Interviewer: What surface does the binder cover on this target, a neomenthol dehydrogenase-like protein from Solanaceae, specifically the (+)-neomenthol kind?

Designer: A largely nonpolar patch of helices and strands, with charged residues at its rim. The minibinder lays its first helix across the patch and pairs a strand with the target's last strand. All structures and outcomes here are computed predictions, with no measurements behind them.

Interviewer: The target sequence is: MGDACKYAVVTGANKGIGFETVKQLTNSGVTVVLTTRDKKRGTEATSLLNEQGFSNVVFHQLDVQDAHGIESLAKFIQTQYGRPDILVRA

The starting binder, 73 residues long, is: SNEAELEQFLALARVLFKDDPDFEELAERMRRFIRENASEFDFNEFVLRAGPKRLIGILIDDDGKPYTFAPSQ

The predicted pose of the binder on its target:
């Protein structure tokens, strides 16, 4: 089975709709970069998902109002995955 | 505001999808939709998704209703 991997970036993803979106994507086999402004809350959310058995979630800190932060995330994505298949702001 | 939130999303989206020839058209359609409908709806989610062939934009309102934007032919 040589299926192409799919990659998503989800912002605002430590709680609420964003967190549920990450769970739905990971259940579908999509690798998710979970981003939040608050590093502690993002790390906790990612750890919780890993503990629930979702290993295809990684965390990257992001403040969308910070151009350096956006550039840092973009470089991370380009290096690890190339262009994402999905971008969600929740 | 819906407009300010969309522009923050598009700033990130532009960097991630800068080489997609459909990006700017979709961005403008999403802007126009929000501008024309902002007094009627709030939006919970903004999505850009690679379709089978081309990029698709999606706005999702407070009731969970999606509004989809496909590139023109």
């Amino acid at each position: 089975m040589g299926d192409a991997c799919k990659y998503a970036v989800v912002t605002g993803a430590n709680k609420g709709i964003g967190f549920e979106t990450v769970k739905q994507l990971t259940n579908s086999g999509v690798t998710v970069v979970l981003t939040t402004r608050d590093k502690k809350r993002g790390t906790e959310a990612t750890s919780l998902l890993n503990e629930q058995g979702f290993s295809n979630v990684v965390f990257h800190q992001l403040d969308v109002q910070d151009a350096h932060g956006i550039e840092s995330l973009a470089k991370f994505i380009q290096t690890q995955y190339g262009r994402p298949d999905i971008l969600v702001r929740a | 505001s819906n407009e300010a939130e969309l522009e923050q999303f598009l700033a990130l989206a532009r960097v991630l999808f800068k080489d997609d020839p459909d990006f700017e058209e979709l961005a403008e359609r999403m802007r126009r939709f929000i501008r024309e409908n902002a007094s009627e709806f709030d939006f919970n989610e903004f999505v850009l998704r690679a379709g089978p062939k081309r990029l698709i934009g999606i706005l999702i309102d407070d009731d969970g209703k999606p509004y989809t934007f496909a590139p023109s032919q």

Each step makes one change to the incumbent, the best design so far. What does Glu5→Val do in the binder's first helix?

Designer: It performs about level in silico and is not kept. Valine still touches target Arg89 but cannot form the glutamate's salt bridge, which suggests that this charge pair is dispensable.

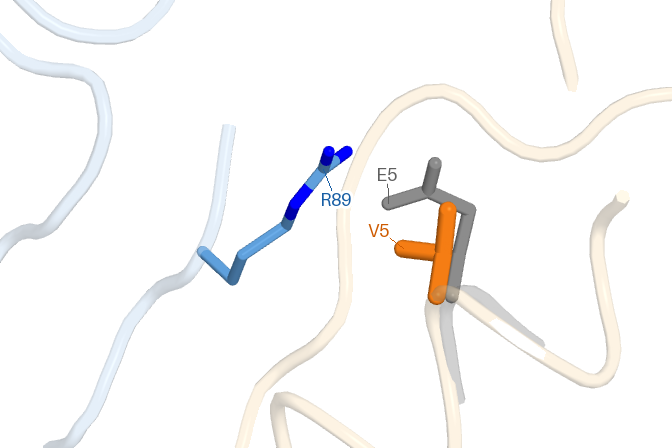
Glu5→Val beside Arg89, with the old side chain gray, the new one orange and target residues blue. Here and below, any dashes link polar atoms that lie close in one sampled model; a bond that most other predictions lack is treated as absent in the text.

Interviewer: What about Asp20→Glu, in the loop after that helix?

Designer: That outperforms the start in silico and becomes the incumbent. Both acids form a salt bridge with target Arg83, so the contacts alone don't explain the gain. The longer side chain may simply fit more comfortably.

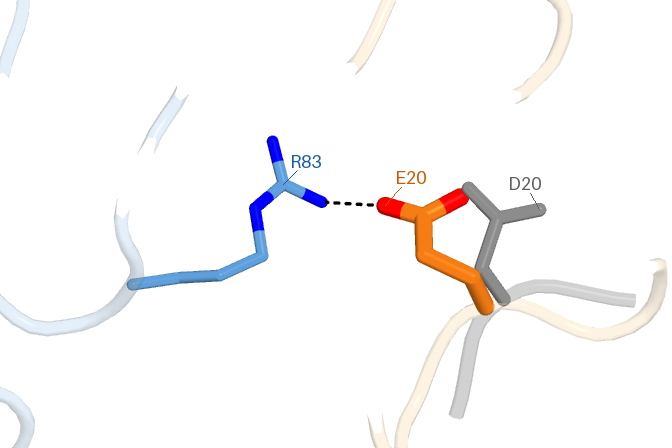
Asp20→Glu with target Arg83.

Interviewer: And Val47→Ile, on the binder's strand?

Designer: A tie in silico, so valine stays. Either residue rests against target Val88. Both are branched, nonpolar and well suited to strands, and the extra carbon finds no new partner.

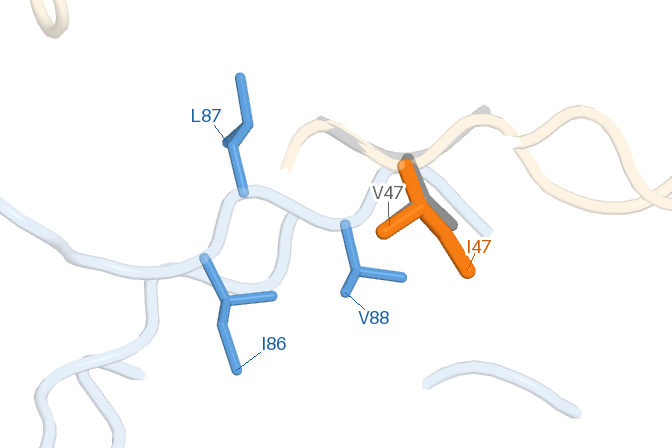
Val47→Ile near target Ile86, Leu87 and Val88.

Interviewer: How does Phe17→Ser fare in the first helix?

Designer: It underperforms the incumbent in silico by a wide margin. The phenylalanine ring lies against target Pro84, Asp85 and Leu87, whereas serine makes no lasting contact. A small polar group probably leaves that largely nonpolar surface uncovered.

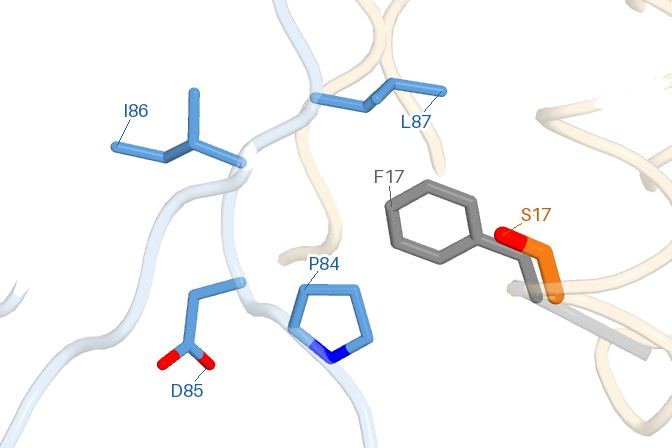
Phe17→Ser with target Pro84, Asp85, Ile86 and Leu87.

Interviewer: One helical turn earlier, what comes of Ala13→Ile?

Designer: The variant underperforms in silico. Both side chains only graze target Leu87, and binder Glu45 gains a hydrogen bond to target Thr21, so the contacts leave the decline unexplained. A bulky, branched residue might crowd the binder's own fold.

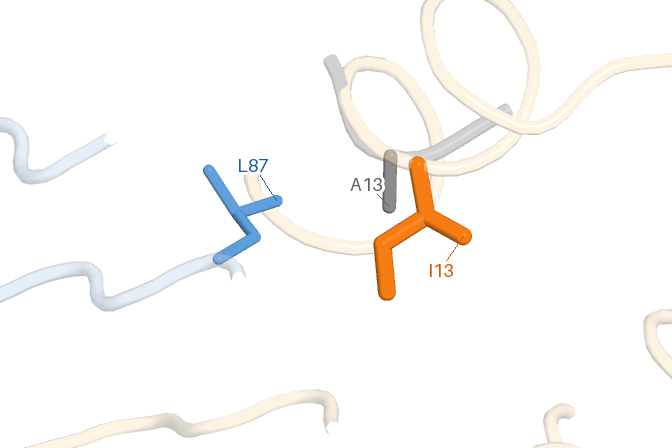
Ala13→Ile near target Leu87.

Interviewer: What happens with Phe43→Met, in the loop before the strand?

Designer: Little changes in silico, and the incumbent stands. Phenylalanine only brushes target Arg89, and methionine has no steady hold on the target, so there seems to be little contact to lose.

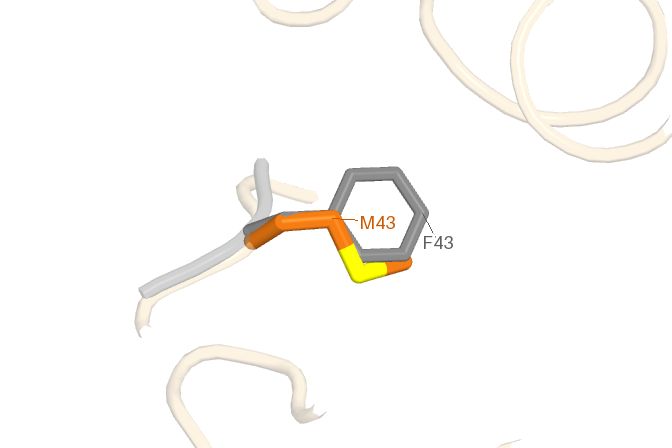
Phe43→Met, with no target residue close enough to draw.

Interviewer: And Phe9→Arg, back in the first helix?

Designer: In silico it underperforms severely. Phenylalanine sits against target Leu87 and Arg89; with arginine, the binder can no longer be placed with confidence, so its new contacts are unknown. Putting a positive charge beside a leucine and another arginine is a likely cause.

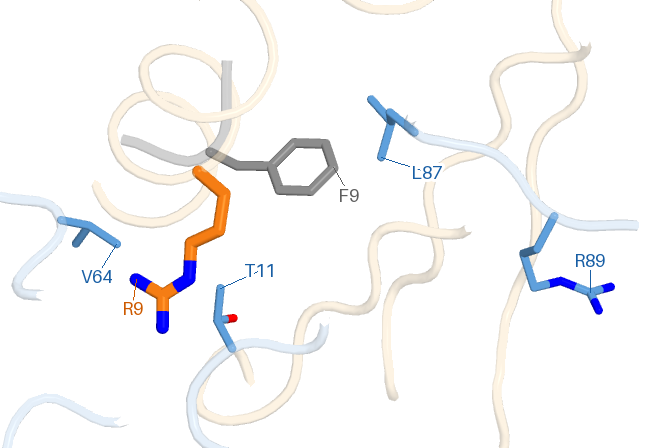
Phe9→Arg among target Thr11, Val64, Leu87 and Arg89.

Interviewer: Where does Glu45→Tyr, on the strand, leave things?

Designer: Roughly even in silico, so it is not carried forward. Tyrosine keeps the glutamate's contacts with target Ile17 and Ala90, reaches Val88 and Thr21, and hydrogen-bonds to that threonine. Elsewhere, binder Val15 meets target Ala74, binder Leu16 meets target Ile77, and binder Lys18 hydrogen-bonds to target Gln78. A broader interface doesn't necessarily mean stronger predicted binding.

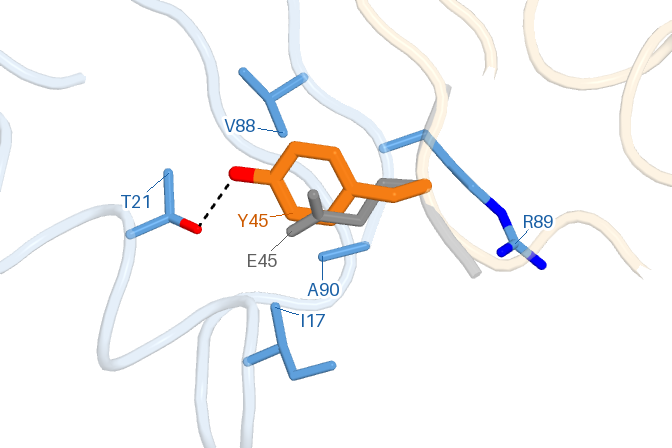
Glu45→Tyr with target Ile17, Thr21, Val88, Arg89 and Ala90.

Interviewer: What is the result of Leu16→Val in the first helix?

Designer: Valine underperforms leucine in silico. Leucine reaches target Val9, Ala74 and Leu87, spanning strands and a helix, while valine touches only Pro84. It is probably too short to fill that nonpolar space, and it is also less at home in a helix.

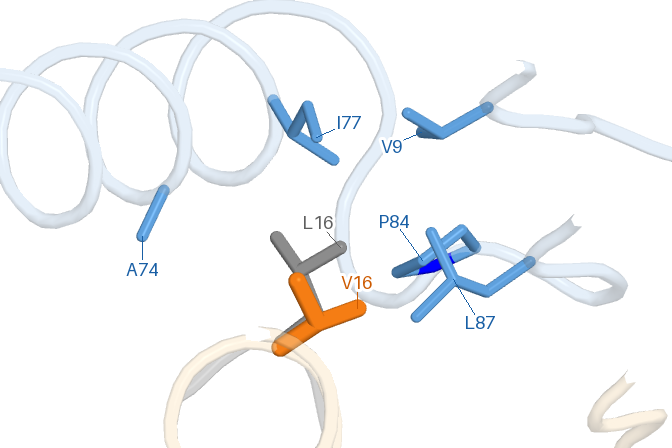
Leu16→Val among target Val9, Ala74, Ile77, Pro84 and Leu87.

Interviewer: And the same swap on the strand, Leu48→Val?

Designer: It matches the incumbent in silico without replacing it. The backbone hydrogen bond to target Leu87 survives, and binder Val47 picks up a contact with target Ile86. Since this position binds through its main chain, a smaller side chain can apparently serve.

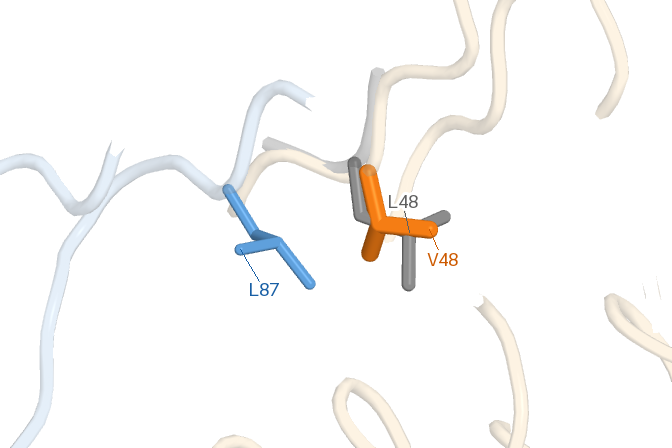
Leu48→Val beside target Leu87.

Interviewer: What does Glu20→Gln do in the loop?

Designer: The two are about equal in silico, and glutamate stays. Neutral glutamine gives up the salt bridge and only skims target Arg83. As the two residues are similar in length, the earlier gain over aspartate may owe more to shape than to charge pairing.

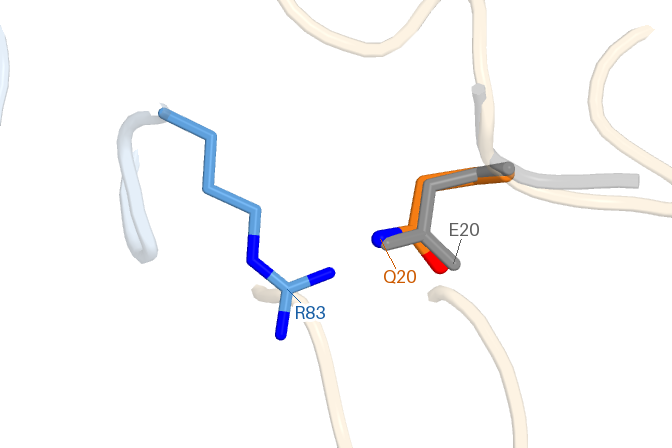
Glu20→Gln with target Arg83.

Interviewer: How about Ala50→Arg, farther along the strand?

Designer: Arginine outperforms alanine in silico, and this design is the new incumbent. Alanine touches target Asp85 and shares a backbone hydrogen bond with it. Arginine keeps both interactions, lies along target Arg83 and hydrogen-bonds to the backbone of Pro84. Meanwhile the salt bridge to Arg83 passes from binder Glu20 to binder Asp19. The added contacts plausibly outweigh the closeness of the arginines' like charges, which Asp19 may soften.

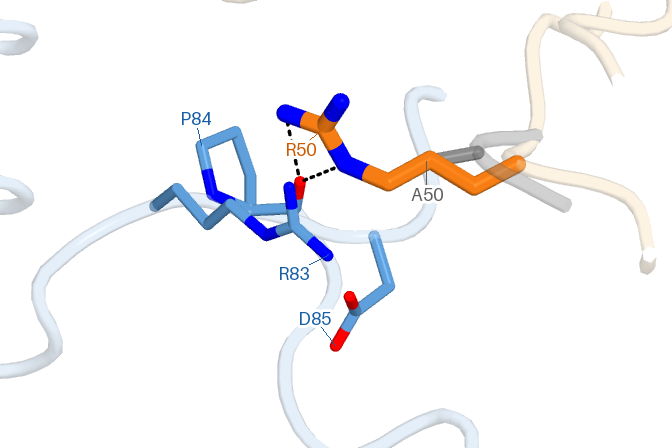
Ala50→Arg with target Arg83, Pro84 and Asp85.

Interviewer: What follows from Arg29→His, in the binder's second helix?

Designer: No real difference emerges in silico, so arginine remains. Neither residue has a stable contact with the target, which fits a position away from the interface.

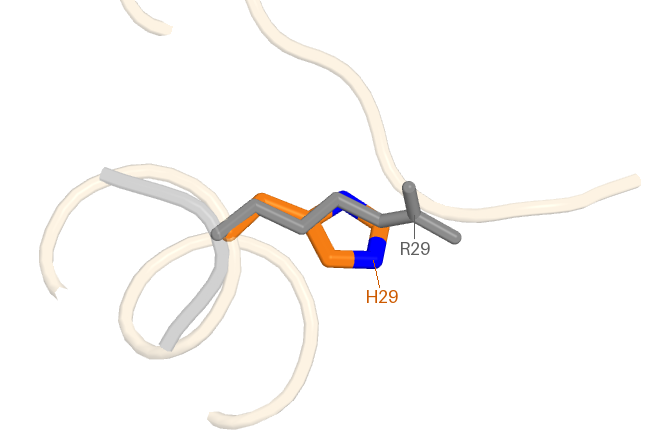
Arg29→His, with no target residue near enough to show.

Interviewer: And Phe17→Lys, in the first helix?

Designer: It heavily underperforms in silico. In this incumbent the ring covers target Asp85, Ile86 and Leu87; lysine makes only a hydrogen bond to the Pro84 backbone. Binder Arg50 loses its own bond to that backbone and its side-chain contacts with Arg83 and Asp85, though binder Phe9 gains a contact with target Val88. Taken with serine, this suggests that a polar side chain, short or long, cannot stand in for the ring.

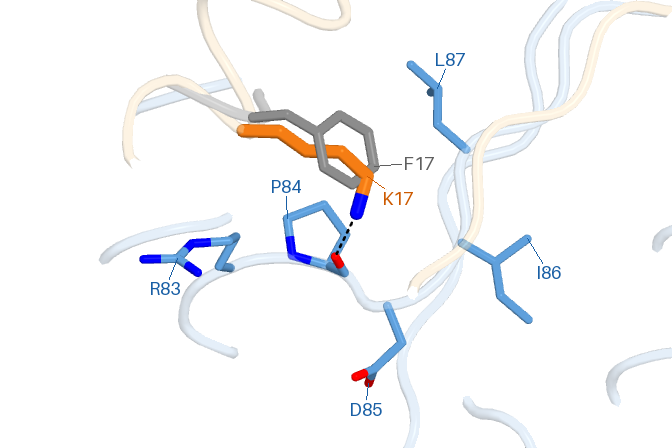
Phe17→Lys with target Arg83, Pro84, Asp85, Ile86 and Leu87.

Interviewer: What does Leu48→Trp do on the strand?

Designer: Tryptophan underperforms in silico. It keeps the backbone hydrogen bond to target Leu87 and adds a side-chain contact there. However, binder Leu16 loses target Val9, and binder Phe17 and Arg49 both lose target Ile86. With valine tolerated here, the likely trouble is bulk displacing the neighbors.

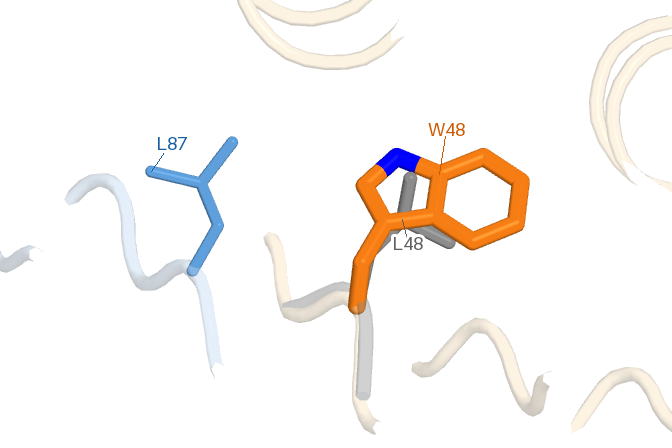
Leu48→Trp beside target Leu87.

Interviewer: And Asp42→Arg, in the loop before the strand?

Designer: The charge reversal is essentially neutral in silico and is not adopted. Neither side chain engages the target steadily. Binder Glu45 gains a hydrogen bond to target Thr21, without evident benefit.

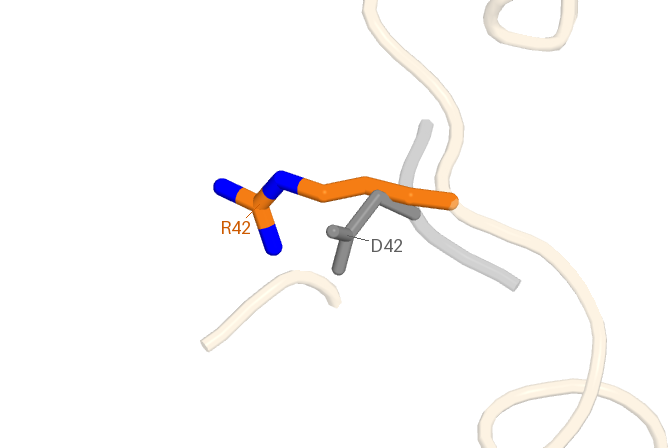
Asp42→Arg, with no target residue within drawing range.

Interviewer: Which design comes out best overall?

Designer: The one carrying Asp20→Glu and Ala50→Arg. It outperforms the start in silico, and its interface is predicted with confidence. Its sequence is: SNEAELEQFLALARVLFKDEPDFEELAERMRRFIRENASEFDFNEFVLRRGPKRLIGILIDDDGKPYTFAPSQ

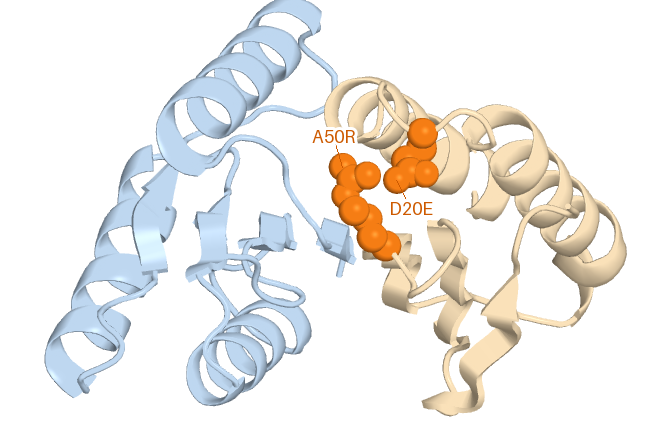
The final complex, with the target pale blue, the binder pale orange, and the Asp20→Glu and Ala50→Arg side chains as orange spheres.

Interviewer: So what does this target want from a binder?

Designer: The predictions favor large nonpolar side chains on the first helix, gathered around target Leu87: phenylalanine at binder positions 9 and 17, and leucine at 16. Binder Leu12 and Val15 extend that face over target Ile70, though neither is varied here.

They also favor a strand paired through its backbone, with binder positions 46, 48 and 50 bonding to target Arg89, Leu87 and Asp85. Valine or isoleucine suits position 47, and leucine or valine suits 48. At the rim near target Arg83, arginine is preferred to alanine at 50, and glutamate to aspartate at 20, where glutamine does about as well.

The changes to avoid are arginine at 9, polar residues at 17, a shorter side chain at 16, and added bulk such as isoleucine at 13 or tryptophan at 48. Positions 5, 29, 42, 43 and 45 tolerate the changes tried, and an extra contact or salt bridge does not by itself promise better predicted binding.